# Minibinder swaps against a type I site-specific deoxyribonuclease

The starting design is a helical minibinder of 63 residues, lying across strands, loops and a short helix of a type I site-specific deoxyribonuclease.

Starting binder: MSERIQQFKAEFEAAAGNIRKQMELLEDAIKQLSPEEFEEFMELLNKGGLFDSFLNSMKEALR

Target: MAISAPESIVKLVKKFKDNEHIYTSSDFDEENTKIEFINPFFEALGWDVHNKKEKAPQYKEVVFEDTVKINGKVKAPDYSFRLGGQKIFFVEAKKPSVKLDKDKHPAFQARRYAWNAKLPLSILTDFEEFAVYETNSKPHKKQNASVDRIKYYKYTDYVEKWEEIYNVFSKKTSITK

Computed backbone of the complex, before any changes:
């Protein structure tokens, strides 16, 4: 059976669309974007973003600002998603006023984290845009935002493309509760 | 190594290319195995490259 977008996703998309001028303003910051849109988005995919199950620290499904060493320096992606303590993918978050399809700096950040952790995928998102990068080669800061970008969604795609997103990024195998 | 861990490994390997089934097996293993058993299971998957193959399946599904 096809997996349709849950009501929570339909509501997030509607809220963003109905208030787009507010959410895309430079005054709407990254932290509020995480709280209001990105966290609920991944909760709809079945991830226990806030550790409501109270798992031990090493078994949390989501770790915020997970440390990754890059050239001997400590860096942290905004989110590290894990199963049983094993990293699956990273998420780098930005505020929606940042243009993710064009801005090479956030793309470099997202690609660099995954490259250094030897993960095959990373996500860069501000909820308005959702970019998936693969790790084929060492990222370079001068590469444009399209390099190694294998998937790109606008928030208006989420309902229609939900099954595709769910099949790859969900923790759940079937209908959520 | 218990027979149960071998069963999970065999099912995980047999489900190669099926991301949703492999996710289900990992979740089932988290629920059913003790922490020590789960750690042994994950060591077995990592040693054989099966976990890396699973992660690459996620990438390939988006291509």
């Amino acid at each position: 059976m096809a997996i349709s977008a849950p009501e929570s996703i339909v509501k997030l998309v509607k809220k963003f669309k109905d208030n787009e001028h507010i959410y895309t303003s430079s005054d709407f910051d990254e932290e509020n974007t995480k709280i209001e849109f990105i966290n609920p988005f991944f909760e709809a995919l079945g991830w226990d973003v806030h550790n409501k199950k109270e798992k031990a620290p090493q078994y949390k499904e989501v770790v915020f600002e997970d440390t990754v060493k890059i050239n001997g320096k400590v860096k942290a992606p905004d989110y590290s998603f894990r199963l049983g303590g094993q990293k699956i993918f990273f998420v780098e978050a930005k505020k929606p006023s940042v243009k993710l399809d064009k801005d090479k700096h956030p793309a470099f950040q997202a690609r660099r984290y995954a490259w250094n952790a030897k993960l095959p995928l990373s996500i860069l998102t501000d909820f308005e845009e959702f970019a998936v990068y693969e790790t084929n080669s060492k990222p370079h800061k001068k590469q444009n935002a399209s390099v190694d970008r294998i998937k790109y969604y606008k928030y208006t795609d989420y309902v229609e493309k939900w099954e595709e997103i769910y099949n790859v990024f969900s923790k759940k195998t079937s209908i959520t509760k | 190594m218990s027979e149960r861990i071998q069963q999970f490994k065999a099912e995980f390997e047999a489900a190669a290319g099926n991301i949703r089934k492999q996710m289900e097996l990992l979740e089932d293993a988290i629920k059913q195995l003790s922490p020590e058993e789960f750690e042994e299971f994950m060591e077995l998957l990592n040693k054989g490259g099966l976990f890396d193959s699973f992660l690459n399946s996620m990438k390939e599904a988006l291509r």

Binder helix 4 lays L55, M58, K59 and L62 over a mostly hydrophobic target patch that includes I88, P120, V132, V168 and F169. Helices 2 and 3 cover the target's L83, G84 and Q86, while binder E27 and R63 form salt bridges with target K171 and E134.

All structures and binding effects here are model predictions, and experiments could show otherwise. Each mutant is built on the running best and compared with it.

## I30→T, K59→Y and R63→E

These swaps are expected to weaken the complex greatly. The smaller T30 loses target L83 and only grazes G84. Y59 trades target P120 for I150, and E63 gives up the salt bridge to E134, whose charge it now shares. Any of these could contribute.

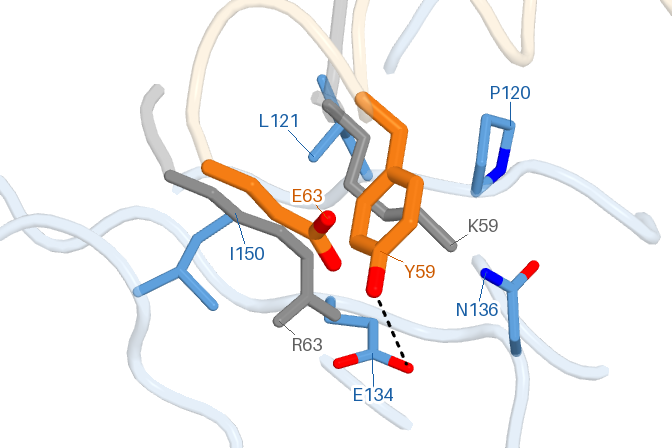
K59→Y and R63→E near target P120, E134 and I150, with old side chains gray, new ones orange and target residues blue. Dashes in these pictures mark polar contacts in a single prediction; the discussion ignores those that don't recur across predictions.

## L55→Y and L62→Q

With this pair, the modelled complex seems far more loosely bound. The leucines covered target I88 and P120 (L55) and V132, V168 and F169 (L62). The mutant cannot be placed reliably, so its contacts are unknown, but polar groups plausibly suit these greasy surfaces poorly.

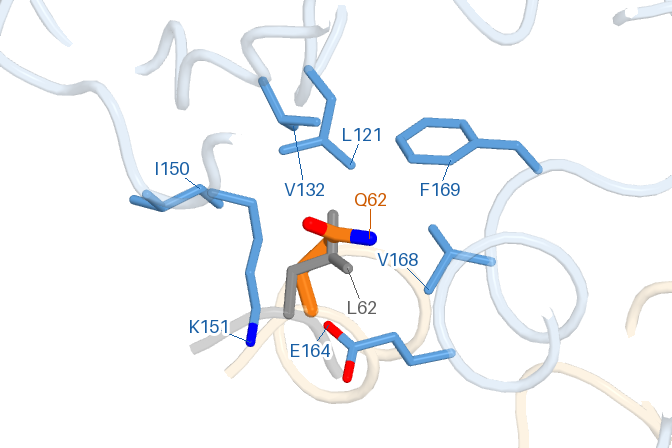
L62→Q beside target V132, V168 and F169.

## E27→W and L55→F

The binder may well bind much less avidly with these aromatics, by prediction. W27 rests against target K171 but cannot keep the salt bridge. F55 retains target I88 and P120, while nearby binder M58 exchanges F89 for L121, suggesting that the ring disturbs helix 4's fit.

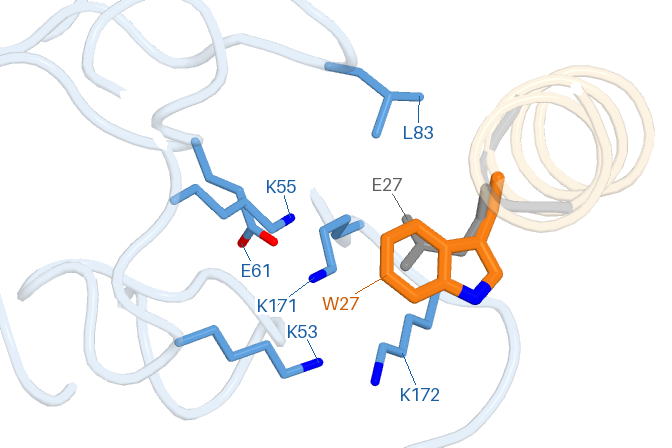
E27→W near target E61, L83 and K171.

## L55→E and L62→E

When both leucines become glutamate, predicted binding should weaken sharply. Again no dependable placement emerges. Burying carboxylates against target I88, V132 and F169 would strip away their water with little in return, a likely cause.

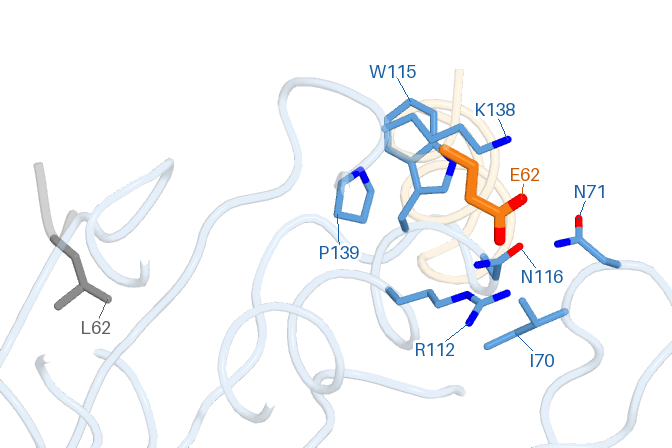
L62→E, with the mutant laid onto the earlier pose and target R112, W115 and N116 among the residues drawn.

## R20→Q and Q22→N

These swaps are expected to strengthen the complex, and the mutant becomes the running best. R20 hydrogen-bonded to target N167 and the T173 backbone. The shorter Q20 bonds to the backbones of N167 and S170 and to the S170 side chain, and binder I19 gains V168. Position 22 makes no lasting contact either way, so Q20 is the likelier contributor, though it is not tested alone.

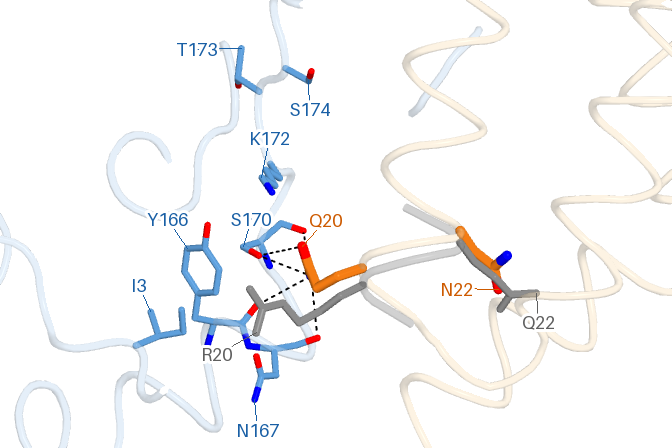
R20→Q and Q22→N, with target N167, S170 and T173.

## M23→S and R63→Y

Here the computed complex seems much more loosely bound. M23, which lies against target W47 in the running best, gives way to a serine that hydrogen-bonds to K171. Y63 touches target I150 and reduces the E134 salt bridge to a hydrogen bond. Binder I30 loses L83 and G84, and I19 moves from V168 to W47, so the new bonds apparently fail to offset a displaced helix 2.

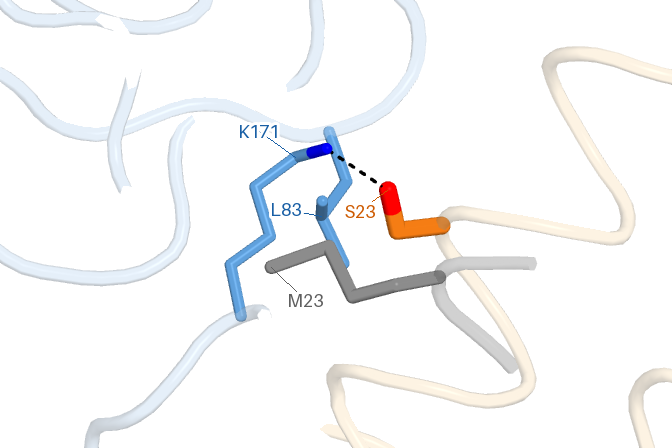
M23→S near target L83 and K171, with the old binder laid onto the new pose.

## F38→H and L55→I

With these swaps, the model suggests the binder may well bind far less avidly. H38 still meets target G84, and I55 still meets I88 and P120. Only binder I30's contact with L83 disappears, which hardly explains so large a drop. Histidine's polarity or isoleucine's branching near the backbone may matter.

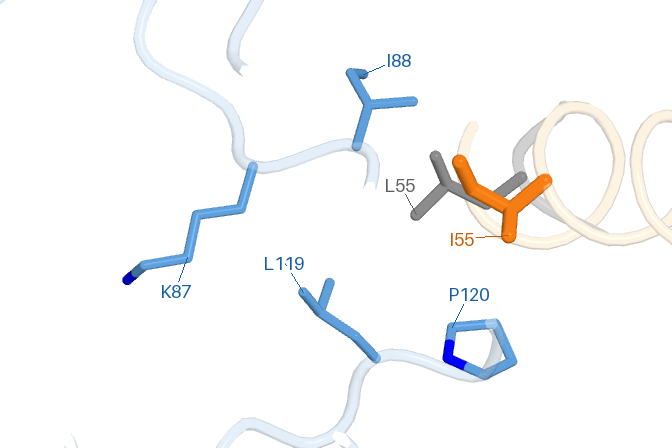
L55→I beside target I88 and P120.

## M23→S and K59→Y

When these are combined, predicted binding should weaken greatly. S23 touches target K171 instead of W47. Y59 keeps P120, adds I150 and hydrogen-bonds to E134, but the whole binder shifts. I19 and I30 lose the same target contacts as in the earlier S23 mutant, hinting that methionine's bulk helps seat helix 2.

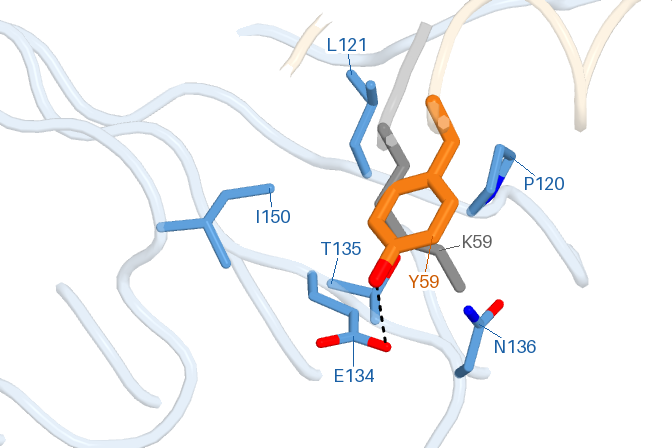
K59→Y among target P120, E134 and I150.

## I19→V and K59→V

The two valines are expected to strengthen the complex and are carried forward. V19 keeps target V168. V59 keeps P120 and E134 and adds L121, while binder N56 gains P120 and a hydrogen bond to N136, and E24 reaches S174. A compact hydrophobic side chain at 59 may let helix 4 settle better than lysine or tyrosine does.

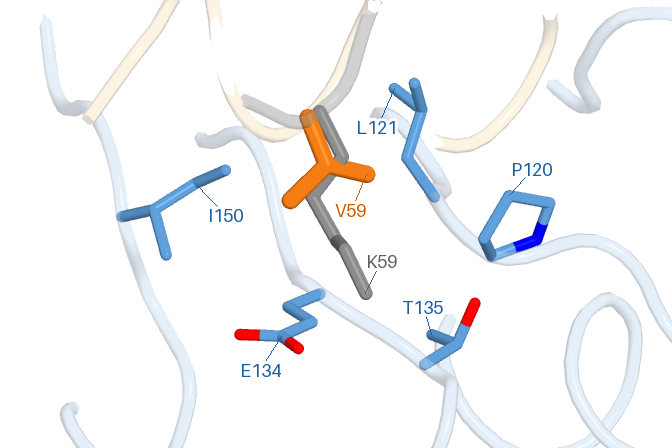
K59→V beside target P120, L121 and E134.

## E24→Q and K47→A

With this pair, the modelled complex seems about as tightly bound, so the running best stands. Q24 loses the glutamate's salt bridge to target K172 and its contact with S174. Position 47 has no regular partner before or after. That salt bridge looks dispensable, although binder M23's new contact with L83 may compensate.

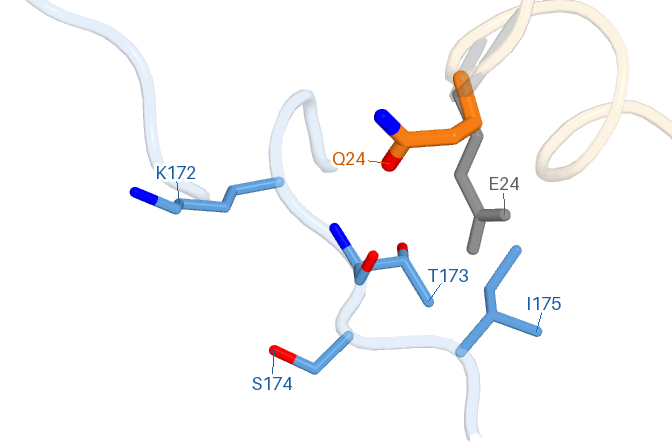
E24→Q near target K172 and S174.

## Q20→E, D28→N and N46→S

This binder may well bind much less avidly, the prediction suggests. E20 stays against target N167 and K172 but loses the hydrogen bonds to N167 and S170. Unlike glutamine, it cannot donate to a backbone carbonyl. N28 loses a hydrogen bond to target S174, and S46 drops a faint contact with Q86. The binder's V19 also leaves V168 and its E24 leaves K172, so the cost may be shared.

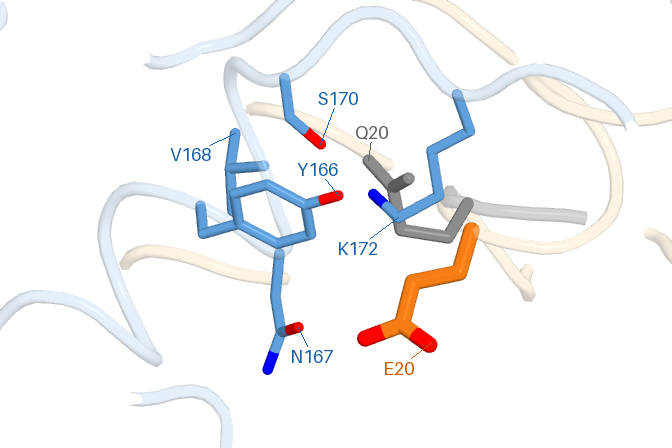
Q20→E beside target N167, S170 and K172.

## M42→I, N46→R and N56→Q

When these swaps are applied, predicted binding should strengthen, and all three enter the running best. I42 stays against target Q86, and the long R46 hydrogen-bonds to it, where asparagine only brushed it. Q56 keeps the bond to target N136 but leaves P120, while binder F51 loses I88 and E24 loses S174. The new Q86 bond is a plausible source of the gain.

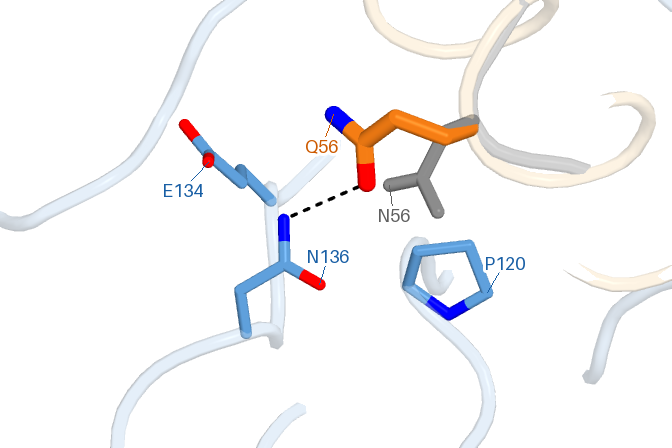
N56→Q near target P120 and N136.

## E27→K and M58→I

These swaps are expected to weaken the complex severely. K27 abandons target L83 and the K171 salt bridge for K172, bringing positive charge to a lysine-rich loop. M58 reached target I88, F89, V168 and F169, whereas the shorter, branched I58 only skims I88, L121 and V168. Either charge repulsion or the underfilled patch could be responsible.

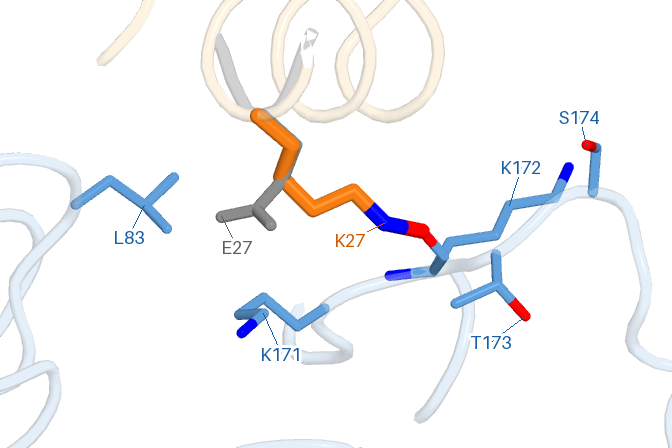
E27→K near target L83, K171 and K172.

## Q20→S and P35→M

With these, the computed complex seems roughly as tightly bound, and neither is kept. S20 loses the hydrogen bonds to target N167 and S170, while M35 firms up proline's marginal contact with target Y59 and binder V59 gains I150. The effects may cancel, or the bonds may be less essential than they look.

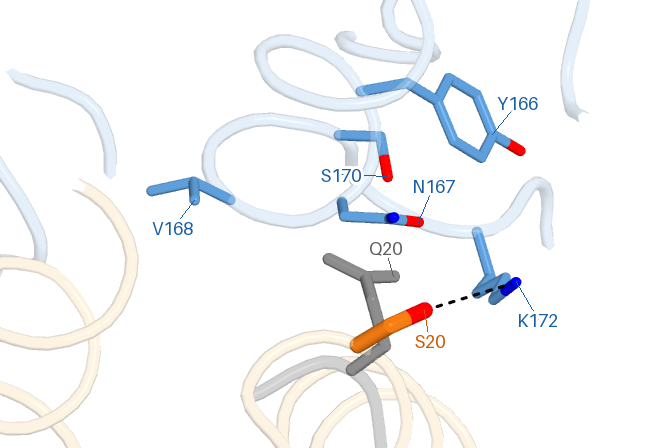
Q20→S near target N167, S170 and K172.

## F38→Y, F54→M and L62→V

In the model, this binder may well bind less avidly. Y38 adds target Y59 and a hydrogen bond to the G84 backbone, and position 54 still only grazes I88. V62 keeps leucine's partners, adding target L121 and a backbone hydrogen bond to K151. Elsewhere, binder V19 loses V168 and I30 loses L83. Perhaps the smaller valine draws helix 4 inward at helix 2's expense, but the contacts do not settle it.

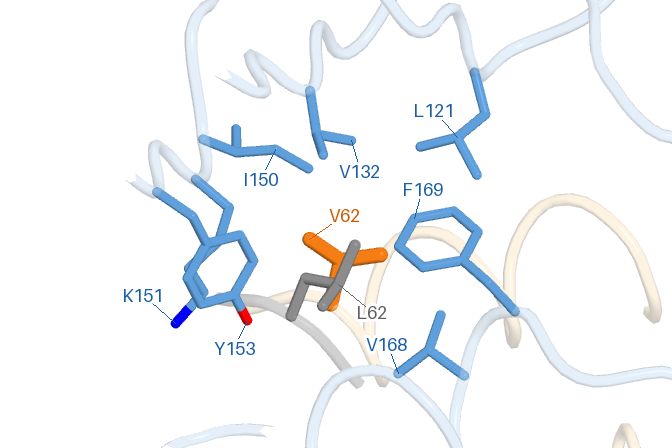
L62→V among target L121, V132, K151 and F169.

## K21→H, E27→L and A61→N

When these are applied, predicted binding should persist about unchanged, and the running best stays. Position 21 remains off the interface and 61 remains at the edge of target V168. L27 touches target K171 without a salt bridge, but also removes a negative charge close to E61. Binder M23 gains L83 and V59 gains I150. The K171 bridge thus appears replaceable.

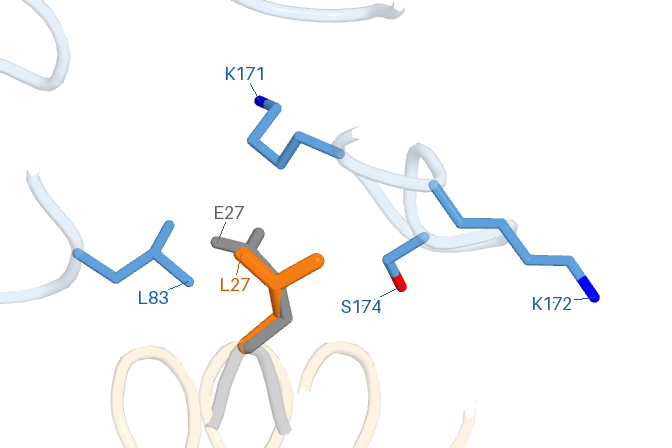
E27→L beside target L83 and K171.

## K31→N and E39→Q

These swaps are expected to leave the complex essentially unchanged, and are not kept. Position 31 brushes target S174 before and after, and position 39 trades a faint contact with target Y59 for one with Q86. Binder E27 loosens against K171. Both swaps lie at the rim, where such polar exchanges probably matter little.

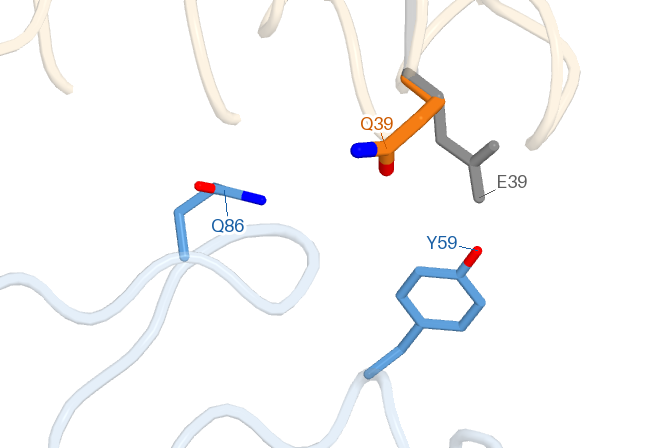
E39→Q near target Y59 and Q86.

## The final design

The best design overall carries I19→V, R20→Q, Q22→N, M42→I, N46→R, N56→Q and K59→V. It is predicted to bind far better than the start, with a confidently modelled interface.

Final binder: MSERIQQFKAEFEAAAGNVQKNMELLEDAIKQLSPEEFEEFIELLRKGGLFDSFLQSMVEALR

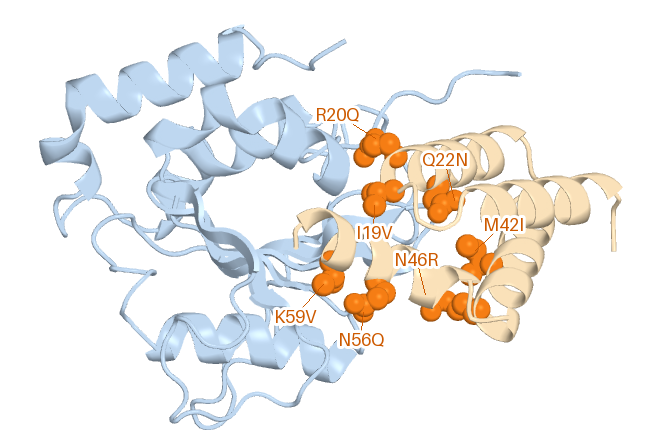
The whole final complex, with the target pale blue, the binder pale orange and side chains that differ from the start as orange spheres.

## What this target wants

The predictions favor an aliphatic face on binder helix 4: L55 on target I88 and P120, M58 reaching F89 and F169, a compact V59 by L121, and L62 over V132, V168 and F169. Every mutant altering 55, 58 or 62 fares worse, as does each with tyrosine at 59, though always alongside other swaps.

Hydrophobic residues are also favored at binder 19, against target V168, and at 23, 30 and 38, around the L83–G84 region. Polar contacts suit the border: binder Q20 with target N167 and S170, R46 with Q86, Q56 with N136, and R63 with E134. Binder 27 accepts glutamate or leucine, and positions 21, 24, 31, 39 and 47 appear tolerant.

The predictions argue against polar or charged groups in the central patch, serine at 23, glutamate at 20, and lysine or tryptophan at 27. Extra hydrogen bonds do not appear to pay when the hydrophobic contacts of helix 2 slip.